# Substitutions in a nanobody against a NifU-like domain

The target was a NifU-like domain protein from Pseudonocardiaceae.

Target sequence: MTIDHTALEGLRAGLEADDYSMEVTEAGDRLEIRISAGPDACADCLVPKDMMRSVLHSALGVPEEQIDINYPDETLEPGGR

Starting nanobody, numbered sequentially: EVQLAESGGGLVEPGGSLRLSCAASGRIFSINVMGWGRQAPGKQRELVATIDSGGSTYYVDSVKGRFTISRDNAKNTVYLQMNSLKPEDTAVYYCNAMAWDYDGDFLNSWGQGTQVTVSS

Co-folded model of the target and the binder:
Amino acid sequence: MTIDHTALEGLRAGLEADDYSMEVTEAGDRLEIRISAGPDACADCLVPKDMMRSVLHSALGVPEEQIDINYPDETLEPGGR
Amino acid sequence: EVQLAESGGGLVEPGGSLRLSCAASGRIFSINVMGWGRQAPGKQRELVATIDSGGSTYYVDSVKGRFTISRDNAKNTVYLQMNSLKPEDTAVYYCNAMAWDYDGDFLNSWGQGTQVTVSS
Repeated sequence: MTIDHTALEGLRAGLEADDYSMEVTEAGDRLEIRISAGPDACADCLVPKDMMRSVLHSALGVPEEQIDINYPDETLEPGGR
Repeated sequence: EVQLAESGGGLVEPGGSLRLSCAASGRIFSINVMGWGRQAPGKQRELVATIDSGGSTYYVDSVKGRFTISRDNAKNTVYLQMNSLKPEDTAVYYCNAMAWDYDGDFLNSWGQGTQVTVSS
């Protein structure tokens, strides 16, 4: 898939302002988003994943059902990445 | 940039009510999510309630049934109606907005906070 790198970097910068980092992995037509919290991030301040998918869809045009999100402190399973 | 201006905090007795308001201003293209977080002394900030542009809402379990979030999209304003207030609701309440500006930048902005104190 082709994604808008300017929009992606805008989203990353907004999260980094709250000490979150975002890793993006493209797998075919799916987008995997991993959000990690730094030491100053608010652990309980991230919006529900459904709302975050809506933000990502608005920014990148990727359908919400093709977006996988991993929030900080979630245990990663081999199939859950 | 997005600027957030909170108001409506104060001192209230247990069982009382307050209504918080937050207006967003600046070079805003769209606001995807507005909401409220709170931080009690000695604790981390926690998300309390959010509302997206379509009207879908989220509430932390401790406020469900007592707090109601709403937004006025024409005014870029979010409201938090807080009823049946308890001493454990005492905190600084921060407005939050997740928005895009006209330059295509994503903004995850927090306001300066408004104090809510629930005490006899």

All structures and binding effects here were computed rather than measured, so they may be mistaken.

## V33R + F106Q

Binder V33 in CDR1 rested against target M51, and F106 in CDR3 against target L11 and V55. The V33R + F106Q mutant was predicted to bind far less avidly than the starting design. It could not be placed reliably on the target. Putting polar groups against nonpolar helix residues was a plausible cause, though either substitution could have been responsible.

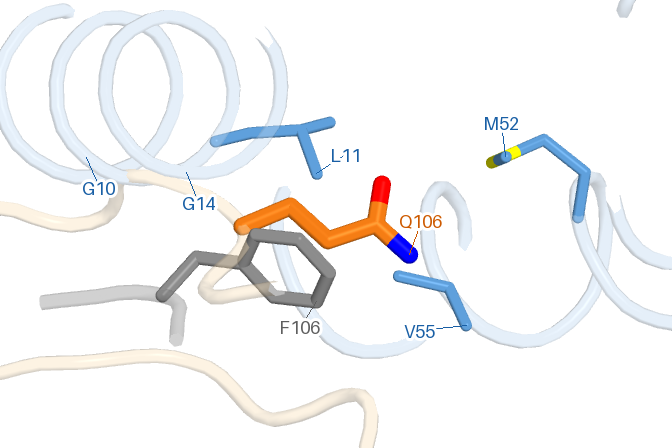
F106Q laid onto the earlier pose near target L11 and V55, with the old side chain gray, the new one orange and target residues blue. Each close-up shows one of several predicted models, with close polar atoms joined by dashes; some don't hold up in repeat predictions, and the text doesn't count them.

## N32D

Binder N32 in CDR1 lay against target V55 and hydrogen-bonded to target S58. After N32D, the predicted affinity was higher, and this became the running best. The similarly sized aspartate kept the V55 contact but lost the hydrogen bond. That bond was apparently dispensable, but the contacts did not explain the gain.

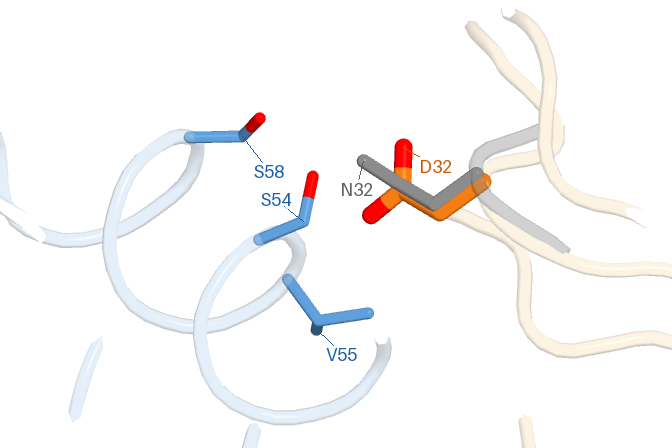
N32D beside target S54, V55 and S58.

## V33Y + Y58H + W100F

Binder V33 met target M51, Y58 in CDR2 met target P48 and R81, and W100 in CDR3 met target A7 and A59. Predicted binding for this variant showed a large loss relative to the running best. No dependable complex emerged. Tyrosine may have crowded M51, or phenylalanine may have covered too little of the target's helices.

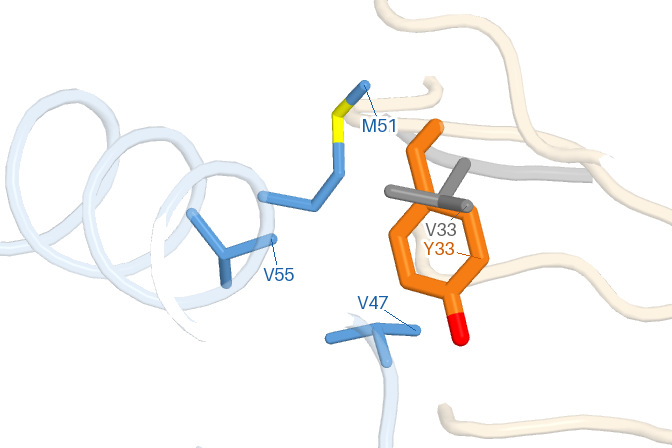
V33Y near target V47, M51 and V55.

## D32S + N108Q

Binder D32 sat against target V55, while N108 in CDR3 hydrogen-bonded to target D18. The computed affinity conferred by D32S + N108Q roughly equaled that of the running best, which was retained. Serine only grazed V55, and the longer glutamine brushed target L15, D18 and Y20 without the hydrogen bond. Neither original contact seemed essential.

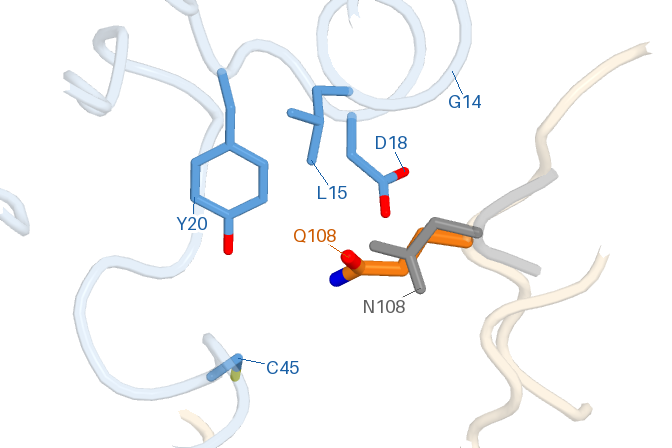
N108Q near target L15, D18 and Y20.

## D52T + N108S

Binder D52 in CDR2 leaned on target M51, and N108 bonded to target D18. Introducing D52T + N108S brought a predicted decline in binding, so neither was kept. Threonine still met M51 and serine still hydrogen-bonded to D18, leaving the decline unexplained by the contacts.

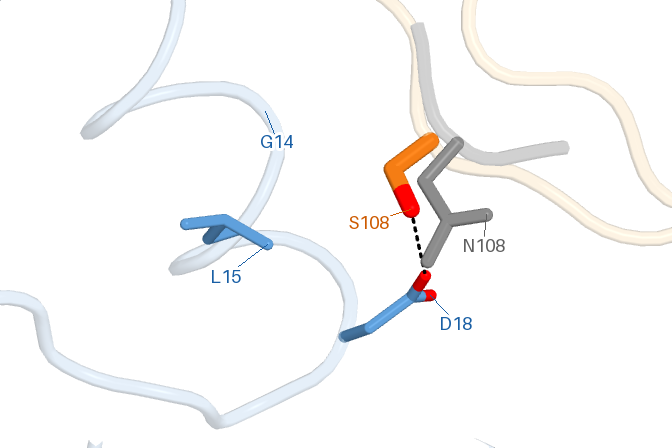
N108S near target G14, L15 and D18.

## V33F + I51V + D52L

Binder V33 and D52 both pressed on target M51, which I51 in CDR2 only skimmed. Following these substitutions, predicted binding was greatly reduced, and the model found no convincing arrangement. Methionine usually suits nonpolar partners, so the extra bulk at 33 was a reasonable suspect, though not an isolated one.

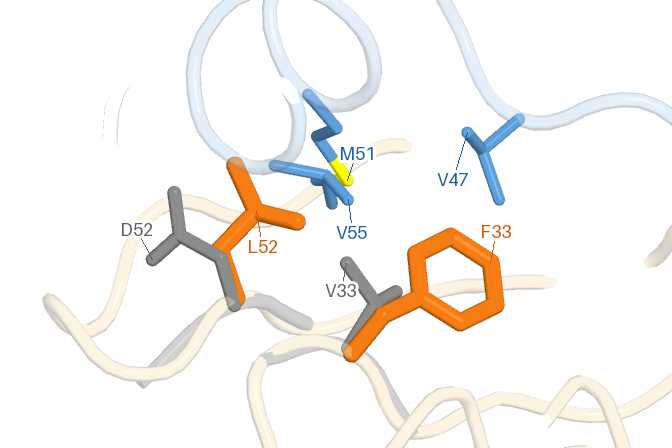
V33F and D52L laid onto the earlier pose near target V47, M51 and V55.

## S56N + F106V

Binder S56 in CDR2 grazed target M51, and F106 covered target L11 and V55. The mutant was expected to bind far less avidly than the running best.

Asparagine still grazed M51. Valine reached both L11 and V55 and added a backbone-to-backbone hydrogen bond with L11. Binder W100 also gained contact with target S58, and binder W110 a hydrogen bond to target D18. These additions gave no explanation for the loss, but a small valine may have filled the space between the helices less well than the ring.

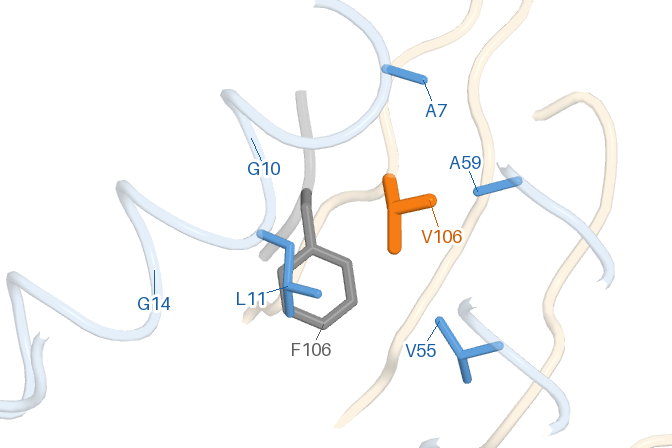
F106V among target G10, L11, G14 and V55.

## Y58G + G104K + D105N

Binder Y58 lay against target P48 and R81, while G104 and D105 in CDR3 had no lasting target contact. After Y58G + G104K + D105N, the predicted affinity was higher, and all three entered the running best.

G58 lightly touched target M51, K104 lightly touched target G10, and N105 stayed clear. Binder L47 gained contact with target L46, and binder T50 with target P48. Removing the tyrosine may have let that target loop settle closer. The added positive charge may also have suited this acidic target.

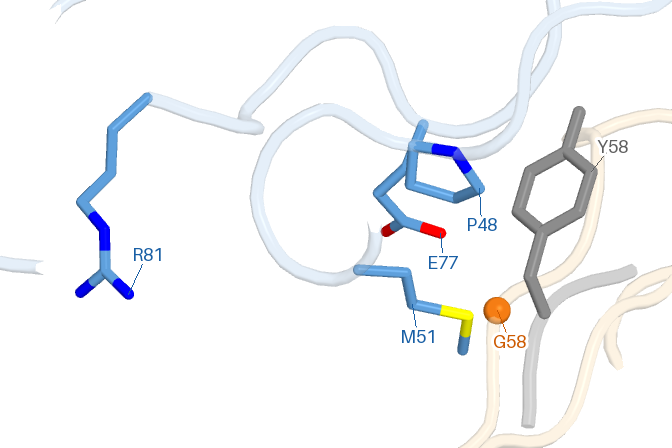
Y58G near target P48, M51 and R81.

## I51E + G58L + Y59T

Binder I51 and G58 skimmed target M51, and Y59 in CDR2 made no persistent contact. Predicted binding for this variant showed a loss relative to the running best.

E51 still skimmed M51, and T59 stayed clear. L58 met target P48, while binder L47 and T50 lost their new contacts with target L46 and P48. This fitted the idea that bulk at 58 held the loop away, although a charge at the usually buried binder position 51 could also have hurt.

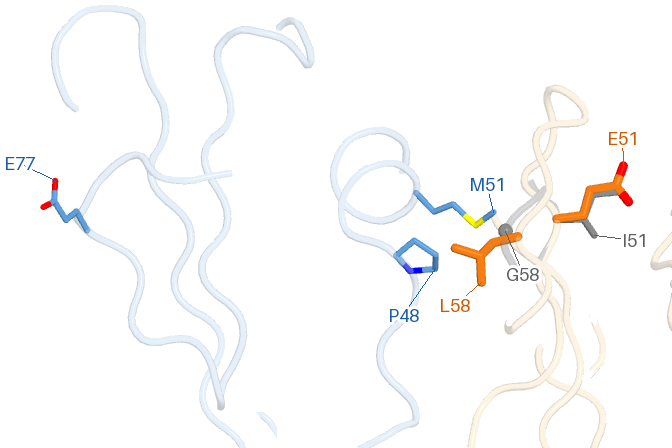
G58L and I51E near target P48 and M51.

## S56T + Y59N + W100T

Binder S56 brushed target M51, Y59 had no regular partner, and W100 now spread over target A7, G10 and L11. The predicted affinity conferred by these substitutions trailed far behind that of the running best. The binding mode was left unresolved. Small alanine and glycine residues leave a flat patch on a helix, which threonine probably could not cover as tryptophan had.

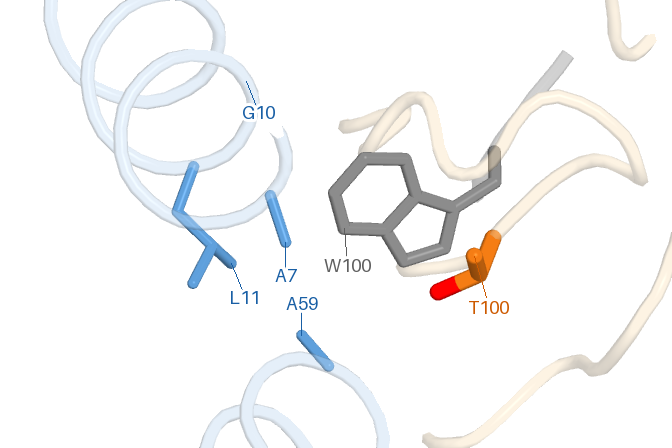
W100T near target A7, G10, L11 and A59.

## G58T + Y59F + F106Y

Binder G58 grazed target M51, Y59 lacked a stable contact, and F106 rested on target L11 and V55. Introducing the three substitutions brought a steep predicted decline in binding, with no trustworthy placement. Tyrosine may have buried a hydroxyl without a partner, though the changes at 58 and 59 could have contributed.

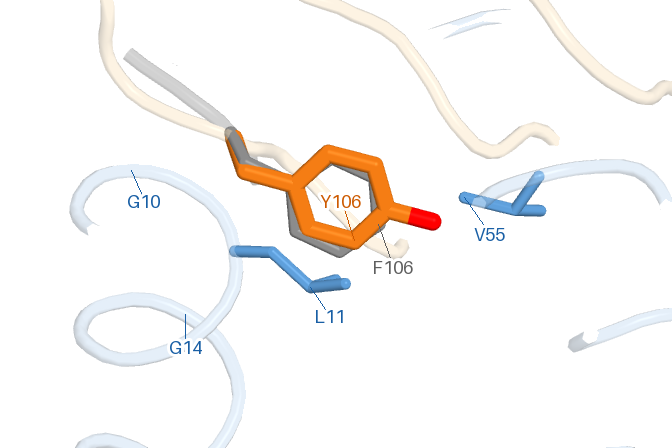
F106Y near target G10, L11, G14 and V55.

## F29A + M98L

Binder F29 in CDR1 had no sustained target contact, and M98 in CDR3 lay against target V47. Following F29A + M98L, predicted binding was enhanced, and both joined the running best. Leucine kept the V47 contact, and alanine stayed off the target. The less flexible leucine may have fitted better, or A29 may have altered CDR1, but the contacts could not distinguish these.

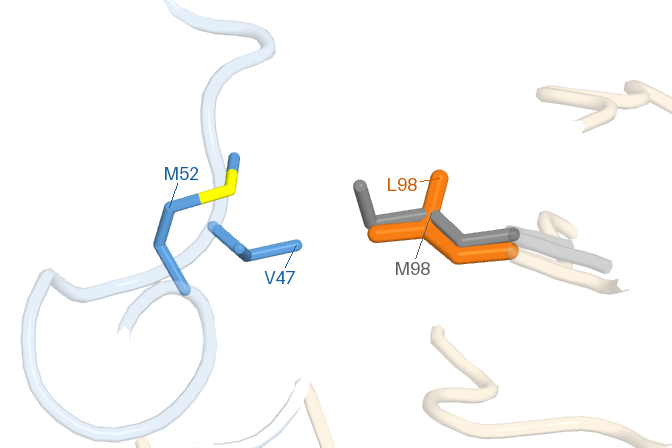
M98L beside target V47 and M52.

## T57R

Binder T57 in CDR2 made only glancing contact with target M51. The T57R mutant was expected to bind about as well as the running best, and was not carried forward. Arginine also just grazed M51, suggesting a peripheral position where its charge found no partner.

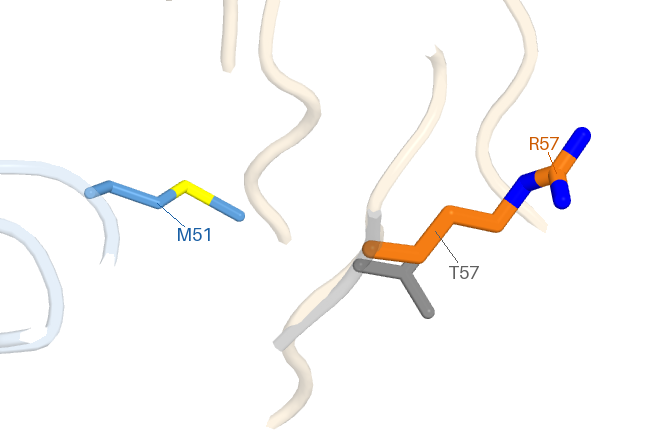
T57R near target M51.

## V33K

Binder V33 rested on target M51. After V33K, the predicted affinity was much lower.

The nanobody shifted, with lysine lying against target S54 and hydrogen-bonding to it. Binder D32 lost target V55, R45 lost its contact with target C45, and L47 lost its backbone hydrogen bond to target D44. A new bond from R45 to the D44 backbone and new contacts from binder L47 and L98 to M51 evidently did not compensate. This lone substitution, alongside the arginine, tyrosine and phenylalanine variants, suggested that position 33 needed a compact nonpolar side chain.

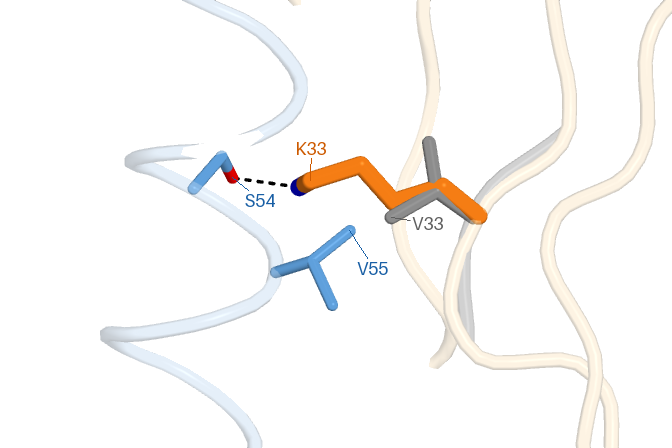
V33K near target S54 and V55, with the old binder laid onto the new pose.

## G58P + F106Y

Binder G58 skimmed target M51, and F106 sat on target L11 and V55. Predicted binding for this variant showed a large loss relative to the running best, and no credible complex formed. Both F106Y designs had fared badly, consistent with an unwelcome hydroxyl. However, both also replaced G58, and proline could have distorted that strand.

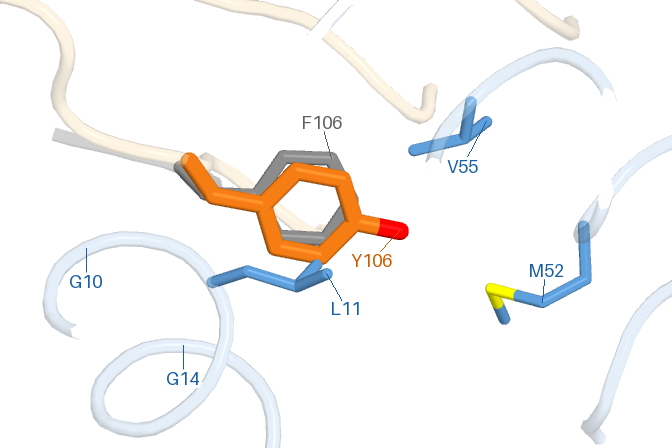
F106Y near target L11, M52 and V55.

## D32S + D52F + N108P

Binder D32 met target V55, D52 now only brushed target M51 and S54, and N108 bonded to target D18. The computed affinity conferred by this set fell far short of the running best's, and the placement was uncertain. D32S had been tolerated alongside N108Q, so suspicion fell on the bulky ring at 52 or on proline constraining CDR3.

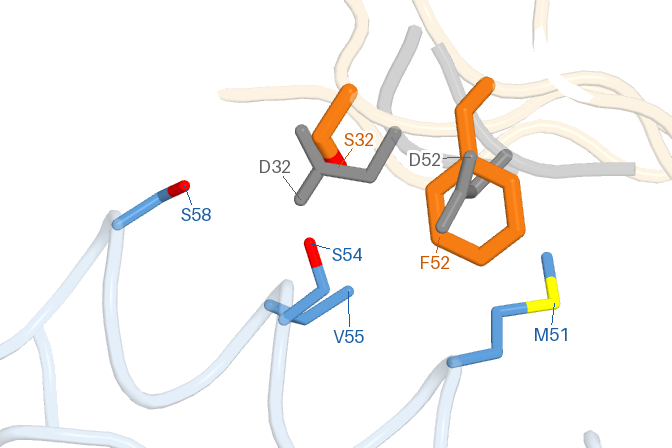
D52F and D32S near target M51, S54, V55 and S58.

## I51V + D52E

Binder I51 grazed target M51, and D52 grazed target M51 and S54. Introducing I51V + D52E produced no real shift in predicted binding, so the running best stood.

Valine still grazed M51, while the longer glutamate lay against it and hydrogen-bonded to S54. Binder K104 gained a salt bridge with target D4 and contact with target T6. Such exposed polar interactions may have done little more than replace interactions with water.

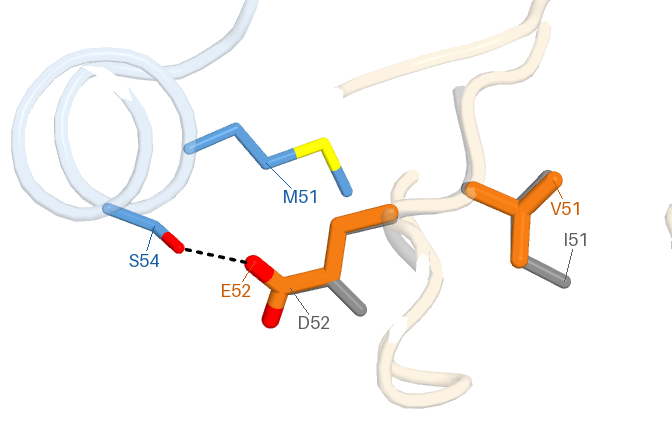
D52E and I51V beside target M51 and S54.

## The overall best and what the target favored

The overall best carried F29A + N32D + Y58G + M98L + G104K + D105N. It was predicted to bind far better than the starting design, with moderate confidence in the modelled interface.

Final sequence: EVQLAESGGGLVEPGGSLRLSCAASGRIASIDVMGWGRQAPGKQRELVATIDSGGSTGYVDSVKGRFTISRDNAKNTVYLQMNSLKPEDTAVYYCNALAWDYDKNFLNSWGQGTQVTVSS

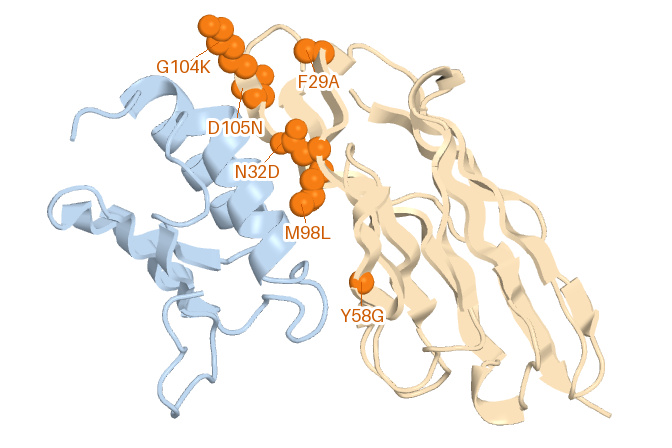
The final complex, with the target pale blue, the binder pale orange and the substituted side chains as orange spheres.

The predictions favored nonpolar coverage of the target's helices: compact V33 against target M51, F106 against target L11 and V55, and W100 over target G10, L11 and A59. Every design replacing one of these three fared much worse, although only position 33 was tested alone.

The target's loop was held by binder R45 and W110 at C45, L47 along D44 to V47, and T50 at P48, none of which was varied. Beside them, the predictions favored leucine at binder 98 against target V47 and glycine at binder 58, each introduced with other substitutions. Around the edge they favored aspartate at binder 32, and were compatible with an acidic residue at 52 and an amide at 108 near target D18.

The predictions argued against large or charged side chains at binder 33, shrinking or adding polarity to the aromatics at 100 and 106, and refilling position 58. Extra hydrogen bonds and salt bridges were not in themselves a sign of better predicted binding.